# Antibody variants against a yeast Myb-like domain

The target is the Myb-like domain of the negative RAS protein regulator protein from Saccharomyces cerevisiae. The site is largely helical, with adjoining loops, and presents a mixture of hydrophobic, polar and charged side chains.

Target sequence: SARQIRKKWKEPEDIAFITTIMNNSQLLTFVEYFKPMKNFWKKISKILFQQYGYERNSRQCHDRFKVLY

The binder is an antibody Fv with a heavy chain (HC) and a light chain (LC), each numbered sequentially as shown.

Starting design: VH: EVQLVQSGAEVKKPGESLKISCKGSGYNFTDPIHGWVRQMPGKGLEWMGLIYPDEDFIEYSPSFQGQVTISADKSITTAYLQWSSLKASDTAMYYCARTEMNMSPSYASWGQGTLVTVSS VL: DIVMTQTPLSSPVTLGQPASISCRSSQSLVDFFGIINLSWLQQRPGQPPRLLIYEASNRFSGVPDRFSGSGAGTDFTLKISRVEAEDVGVYYCMQTRRPPFTFGGGTKVEIK

Modelled complex:
């Protein structure tokens, strides 16, 4: 199988990511405090693809949140 | 229509066990956070803890850790609060509540309350 | 734990006059996105709590516009512009910034 190519997060993607988290923010307190929330990040990943076309899996979403937090 | 319907009032003696329930309807039970809140007679509100069923995640207030058990049964969309050995000081009104979606955690939907009376 | 301090404990008010309730938190309630994790609840006699205001200043659905919330960081205010008989009850602020979630001690609003 082909290796996955690691994509850098660019500003429009970060904005879409942050917006998606904000629109699902009822869990934010727990995401910031109690890790991991695997199904939360799966939901964020799904929305990023469906609404914005960005392909990021749940682990990538969780890791990016840690960077931006 | 979102509804949280709690089990009926209980009169118990010290040392007895008790499990009270909160049945949710009108929403996807695993999406919100469900919390339990105690109100002792004539007193304010106290957050006891929560369950987030989608992650099987439970968090207790330190004041209630080890004193109660919070659980849920997703198949019948019901959250529970349970004591293994009641004390007279457990006499209170107990509310369940769920968070509203698409905002910061805010308890927008509340059950009617379950009055628990523990007396000799 | 974040301590929530409410004042006054009791607010007797003349019908039709304004009421103002203060709540202070021991830590900032602002999250990573700049959202204030502070809500106001109303508990009428014999009833469960009811959400009035979320995120410090947003009225929840069905809440009359005589209720308004304001504040920033650690100081918050709930105002009732013209108190009506149905507004009698106890009002609580609640923080959901960090577990354990905590309530203020409550403010009893009553008609004098």
């Amino acid at each position: 199988s082909a290796r996955q190519i690691r994509k850098k997060w660019k500003e429009p993607e970060d904005i879409a990511f942050i917006t998606t988290i904000m629109n699902n923010s009822q869990l934010l307190t727990f995401v910031e405090y109690f890790k991991p929330m695997k199904n939360f990040w799966k939901k964020i990943s799904k929305i990023l693809f469906q609404q914005y076309g960005y392909e990021r899996n749940s682990r990538q979403c969780h890791d990016r949140f840690k960077v931006l937090y | 229509e979102v509804q949280l319907v709690q089990s009926g009032a209980e009169v118990k003696k010290p040392g007895e066990s008790l499990k009270i329930s909160c049945k949710g309807s009108g929403y996807n039970f695993t999406d919100p956070i469900h919390g339990w809140v105690r109100q002792m007679p004539g007193k304010g509100l106290e957050w006891m803890g929560l369950i987030y069923p989608d992650e099987d995640f439970i968090e207790y207030s330190p004041s209630f850790q080890g004193q109660v058990t919070i659980s849920a049964d997703k198949s019948i969309t019901t959250a529970y609060l349970q004591w293994s050995s009641l004390k007279a000081s457990d006499t209170a009104m107990y509310y369940c509540a769920r968070t509203e979606m698409n905002m910061s955690p805010s308890y927008a939907s509340w059950g009617q309350g379950t009055l628990v009376t523990v007396s000799s | 734990d974040i301590v929530m301090t409410q004042t006054p404990l009791s607010s007797p008010v003349t019908l039709g006059q304004p009421a103002s309730i203060s709540c202070r938190s021991s830590q900032s309630l602002v999250d990573f996105f700049g959202i204030i994790n502070l809500s106001w609840l109303q508990q009428r006699p014999g009833q469960p709590p009811r959400l009035l205001i979320y995120e410090a200043s947003n009225r929840f659905s069905g809440v009359p516009d005589r209720f308004s919330g304001s504040g920033a960081g650690t100081d918050f205010t709930l105002k009732i512009s013209r108190v009506e008989a149905e507004d009698v009850g106890v009002y609580y602020c609640m923080q959901t910034r960090r577990p354990p979630f905590t309530f203020g001690g409550g403010t009893k609003v009553e008609i004098k």

At the start, the HC loops engage target S25 to L27, F30 and M37 to F40. The LC loops meet target L28 to F30, E32 and Y33, along with nearby hydrophobic residues. Every structure and every effect on binding described here comes from computation, not experiment.

## N to K at LC position 37

Judged against the starting design, this variant's predicted hold on the target is neither firmer nor looser. LC N37, in CDR-L1, only grazes target T29. The longer, positive lysine hydrogen-bonds to T29 and forms a salt bridge with target E32. However, LC D31 now sits near the like charge of E32 and loses its packing on target L28, which may cancel the gain. Asparagine stays.

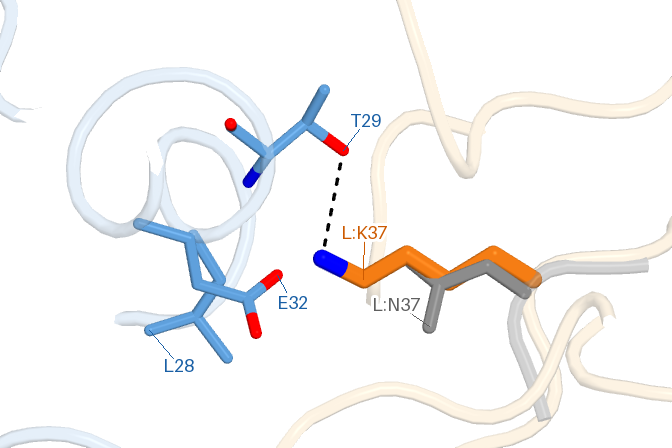
N to K at LC position 37, with the old side chain gray, the new one orange, and target L28, T29 and E32 blue. The close-ups each come from a single predicted structure, whose polar contacts are dashed; a bond that most other predictions lack is treated as absent in the text.

## P to L at LC position 99

With this mutation, the modelled complex stays about as stable as before. LC P99, in CDR-L3, rests against target T29, F30 and Y33, whereas leucine keeps only F30. Two HC hydrogen bonds to the target also disappear. The contacts do not explain why these losses cost so little, and proline is retained.

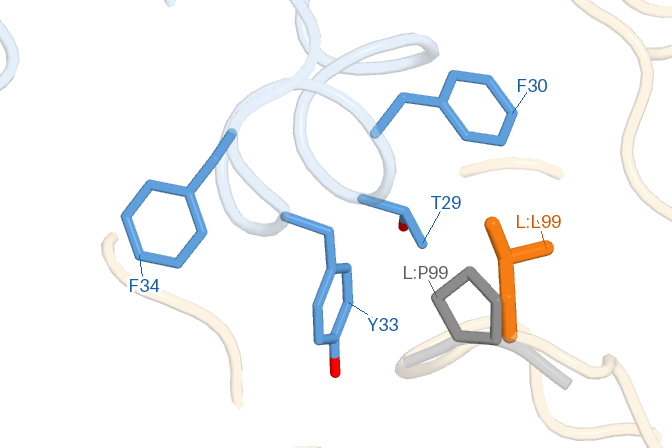
P to L at LC position 99, with target T29, F30, Y33 and F34.

## N to S at HC position 102

Once this mutation is made, the binder is expected to grip about as tightly as the starting design. HC N102, in CDR-H3, brushes target N23, and serine makes similarly faint contact with target M22, N23 and S25. Both polar side chains seem peripheral to the interface. The mutation is not kept.

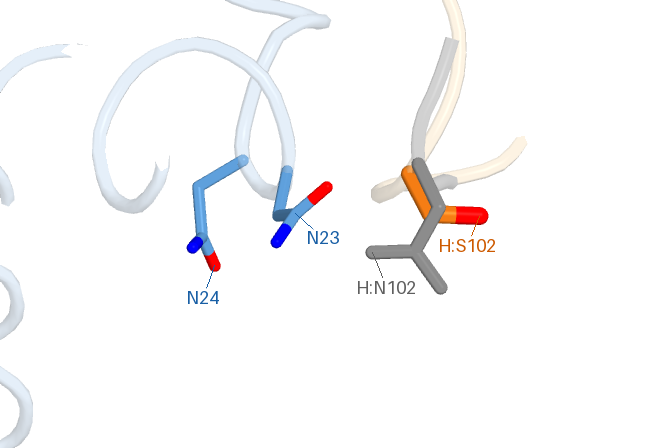
N to S at HC position 102, near target N23 and N24.

## R to S at LC position 97

Set against the starting design, this variant's predicted binding is inferior. LC R97, in CDR-L3, forms a salt bridge with target E32, which a short, neutral serine cannot reproduce. Losing that charge pair is a plausible cause, but the variant cannot be placed reliably on the target, so its contacts are unknown. Arginine stays.

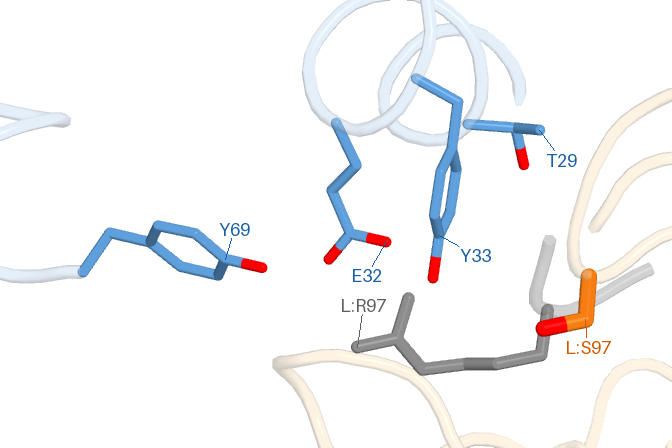
R to S at LC position 97, with target T29, E32, Y33 and Y69.

## T to S at LC position 96

This mutation appears beneficial to predicted binding. LC T96, in CDR-L3, makes a backbone hydrogen bond with target T29, while serine, one methyl group smaller, hardly reaches that residue. The gains lie on the other chain: HC I33 adds a backbone hydrogen bond with target Q26, and HC M101 pairs its backbone with those of target S25 and Q26.

The smaller residue may let the loops settle differently. Yet the same bonds appear with serine at HC position 102 without benefit, so they are not a sufficient explanation. This variant becomes the best design so far.

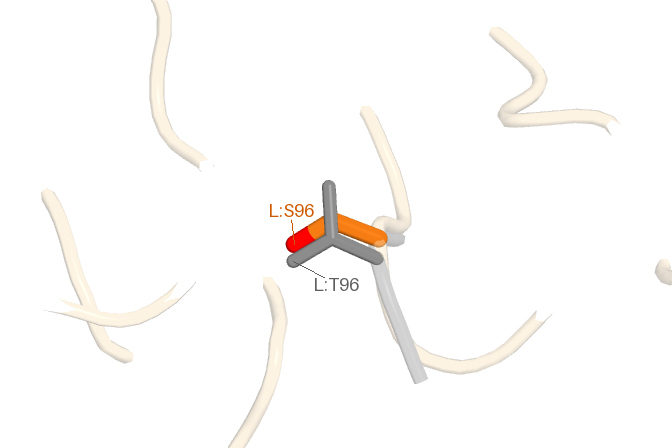
T to S at LC position 96, with no target residue close enough to be drawn.

## Y to F at HC position 52

With this mutation, the binder is expected to bind about as tightly as the best design so far. HC Y52, in CDR-H2, lies against target L27 and M37. Phenylalanine lacks the hydroxyl and keeps only the L27 contact, suggesting that the ring does most of the work. Tyrosine is retained.

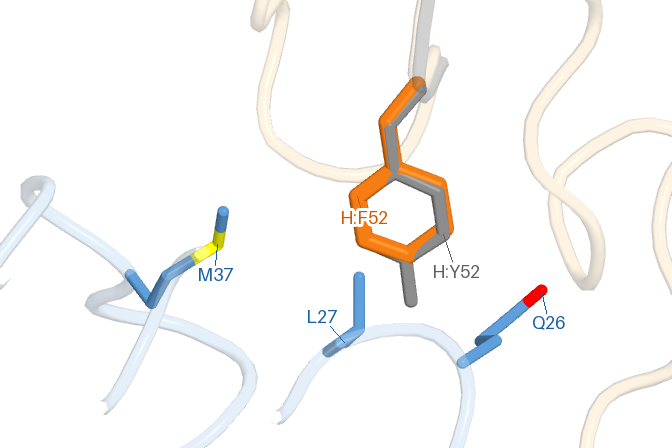
Y to F at HC position 52, with target Q26, L27 and M37.

## R to K at LC position 98

Compared with the best design so far, this variant's computed hold is firmer. LC R98, in CDR-L3, both packs against target Y33 and hydrogen-bonds to it. Lysine keeps the packing and the positive charge but gives up the bond. Its slimmer tip may fit more easily beside the ring, although no new contact accounts for the gain. LC K98 is carried forward with LC S96.

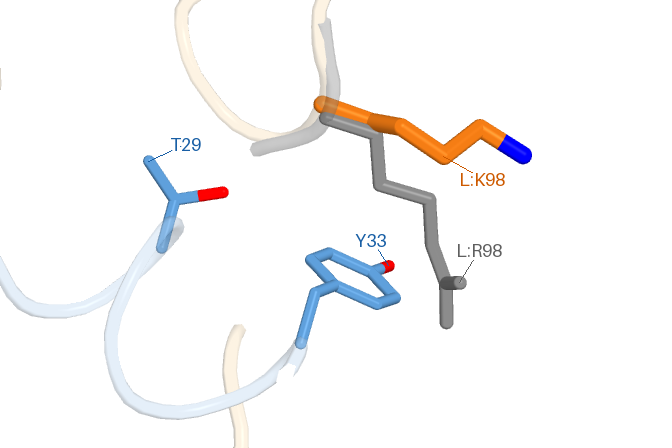
R to K at LC position 98, beside target T29 and Y33.

## T to S at HC position 99

After this mutation, the complex is predicted to hold together much as before. HC T99, in CDR-H3, hydrogen-bonds to target Q26, and serine does the same. Both carry a hydroxyl, so threonine's extra methyl group seems dispensable. With nothing gained, threonine stays.

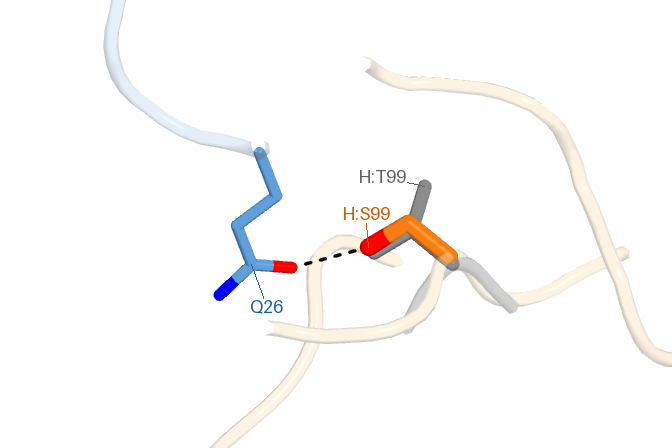
T to S at HC position 99, beside target Q26.

## F to M at LC position 32

Once methionine is in place, the binder is predicted to grip more loosely than the best design so far. In that design, LC F32 of CDR-L1 packs against target E32, F65 and Y69 and makes a backbone hydrogen bond with E32. Methionine loses both the bond and the F65 contact, and HC salt bridges to target K35 and K43 also disappear. A flat, rigid ring probably suits this aromatic patch better than a flexible chain. Phenylalanine is kept.

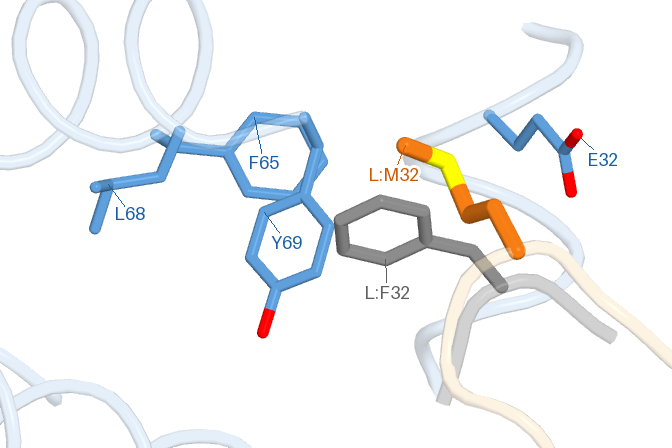
F to M at LC position 32, with target E32, F65, L68 and Y69.

## E to T at HC position 55

Set against the best design so far, this variant's computed binding is far inferior. HC E55, in CDR-H2, lies against target M37 and N39 and hydrogen-bonds to the backbone of target K38, N39 and F40. A carboxylate is well suited to accepting bonds from consecutive backbone NH groups. Threonine, shorter and neutral, merely skims N39, and the neighbouring HC D54 loses its bond to that residue too. The glutamate probably anchors this loop, and it stays.

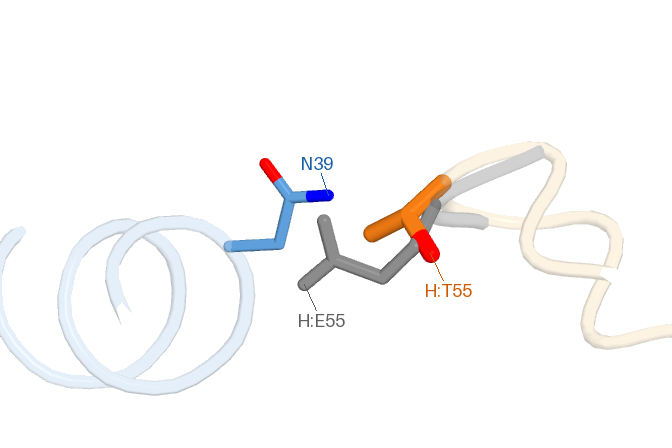
E to T at HC position 55, near target N39, with the old binder laid onto the new pose.

## P to S at HC position 32

This mutation appears inconsequential for predicted binding. At this CDR-H1 position, both proline and serine make only glancing contact with target Q26. Elsewhere, HC D31 gains a salt bridge with target K43 while HC E59 loses one with target K35, possibly an even trade. Proline remains.

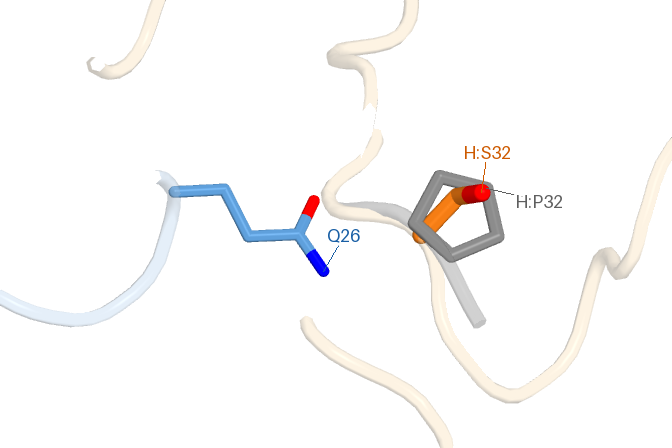
P to S at HC position 32, near target Q26.

## Y to H at HC position 52

With histidine here, the binder is expected to bind far less tightly. Of tyrosine's contacts, it keeps target L27 and loses M37. Phenylalanine does the same without penalty, so that loss alone cannot explain the drop.

More likely, the smaller, more polar ring is a poor partner for this hydrophobic surface and unsettles its neighbours. HC I33 loses its hydrogen bond with target Q26 and its packing on F30, and HC D54 loses its salt bridge with target K43. Tyrosine stays.

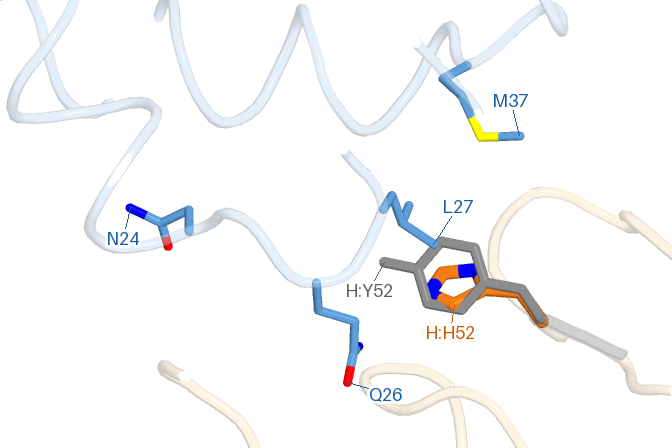
Y to H at HC position 52, with target N24, Q26, L27 and M37.

## L to I at HC position 50

Judged against the best design so far, this variant's modelled hold is essentially unchanged. HC L50, in CDR-H2, sits against target F30, as does isoleucine. The two are equal in size and both hydrophobic, and the ring seems to accept either branching pattern. Leucine is retained.

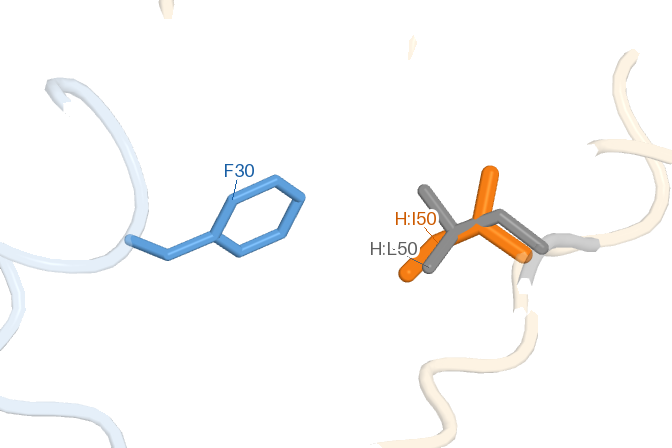
L to I at HC position 50, beside target F30.

## F to Y at HC position 57

Owing to this mutation, the complex is predicted to strengthen. HC F57, in CDR-H2, packs against target F30, K35 and M37. Tyrosine preserves these contacts and also reaches target P36. No new hydrogen bond appears, so the benefit may come from covering more of the target loop. The mutation is kept.

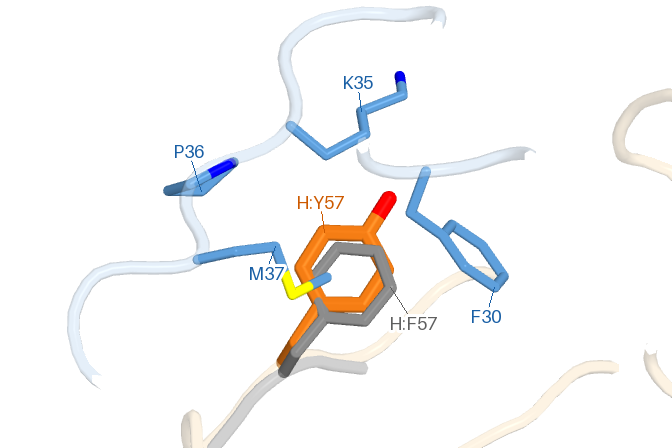
F to Y at HC position 57, with target F30, K35, P36 and M37.

## The final design and what the target wants

The best design overall combines T to S at LC position 96, R to K at LC position 98 and F to Y at HC position 57. Its predicted binding is far better than that of the start, and its interface is modelled with moderate confidence.

Final design: VH: EVQLVQSGAEVKKPGESLKISCKGSGYNFTDPIHGWVRQMPGKGLEWMGLIYPDEDYIEYSPSFQGQVTISADKSITTAYLQWSSLKASDTAMYYCARTEMNMSPSYASWGQGTLVTVSS VL: DIVMTQTPLSSPVTLGQPASISCRSSQSLVDFFGIINLSWLQQRPGQPPRLLIYEASNRFSGVPDRFSGSGAGTDFTLKISRVEAEDVGVYYCMQSRKPPFTFGGGTKVEIK

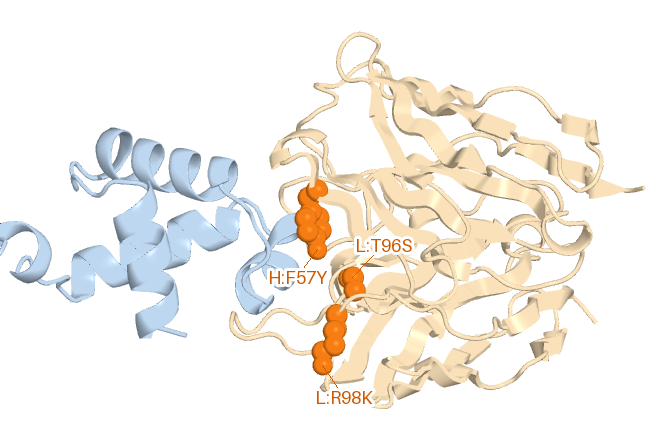
The whole final complex, with the target pale blue, the binder pale orange and the side chains that differ from the start as orange spheres.

On the HC, the predictions favor glutamate at position 55 to bind the backbone of target K38 to F40, tyrosine or phenylalanine at 52 against target L27, and tyrosine at 57 across target F30 and the adjoining loop. Leucine or isoleucine serves at HC position 50, and threonine or serine at HC position 99 can bond to target Q26.

On the LC, they favor phenylalanine at position 32 against target F65 and Y69, arginine at 97 opposite target E32, a small serine at 96 and lysine at 98 beside target Y33.

They weigh most heavily against threonine at HC position 55 and histidine at HC position 52, and also against methionine at LC position 32 and serine at LC position 97. Preserving the charged anchors and hydrophobic rings, while making modest changes in shape around them, gives the best predicted binding.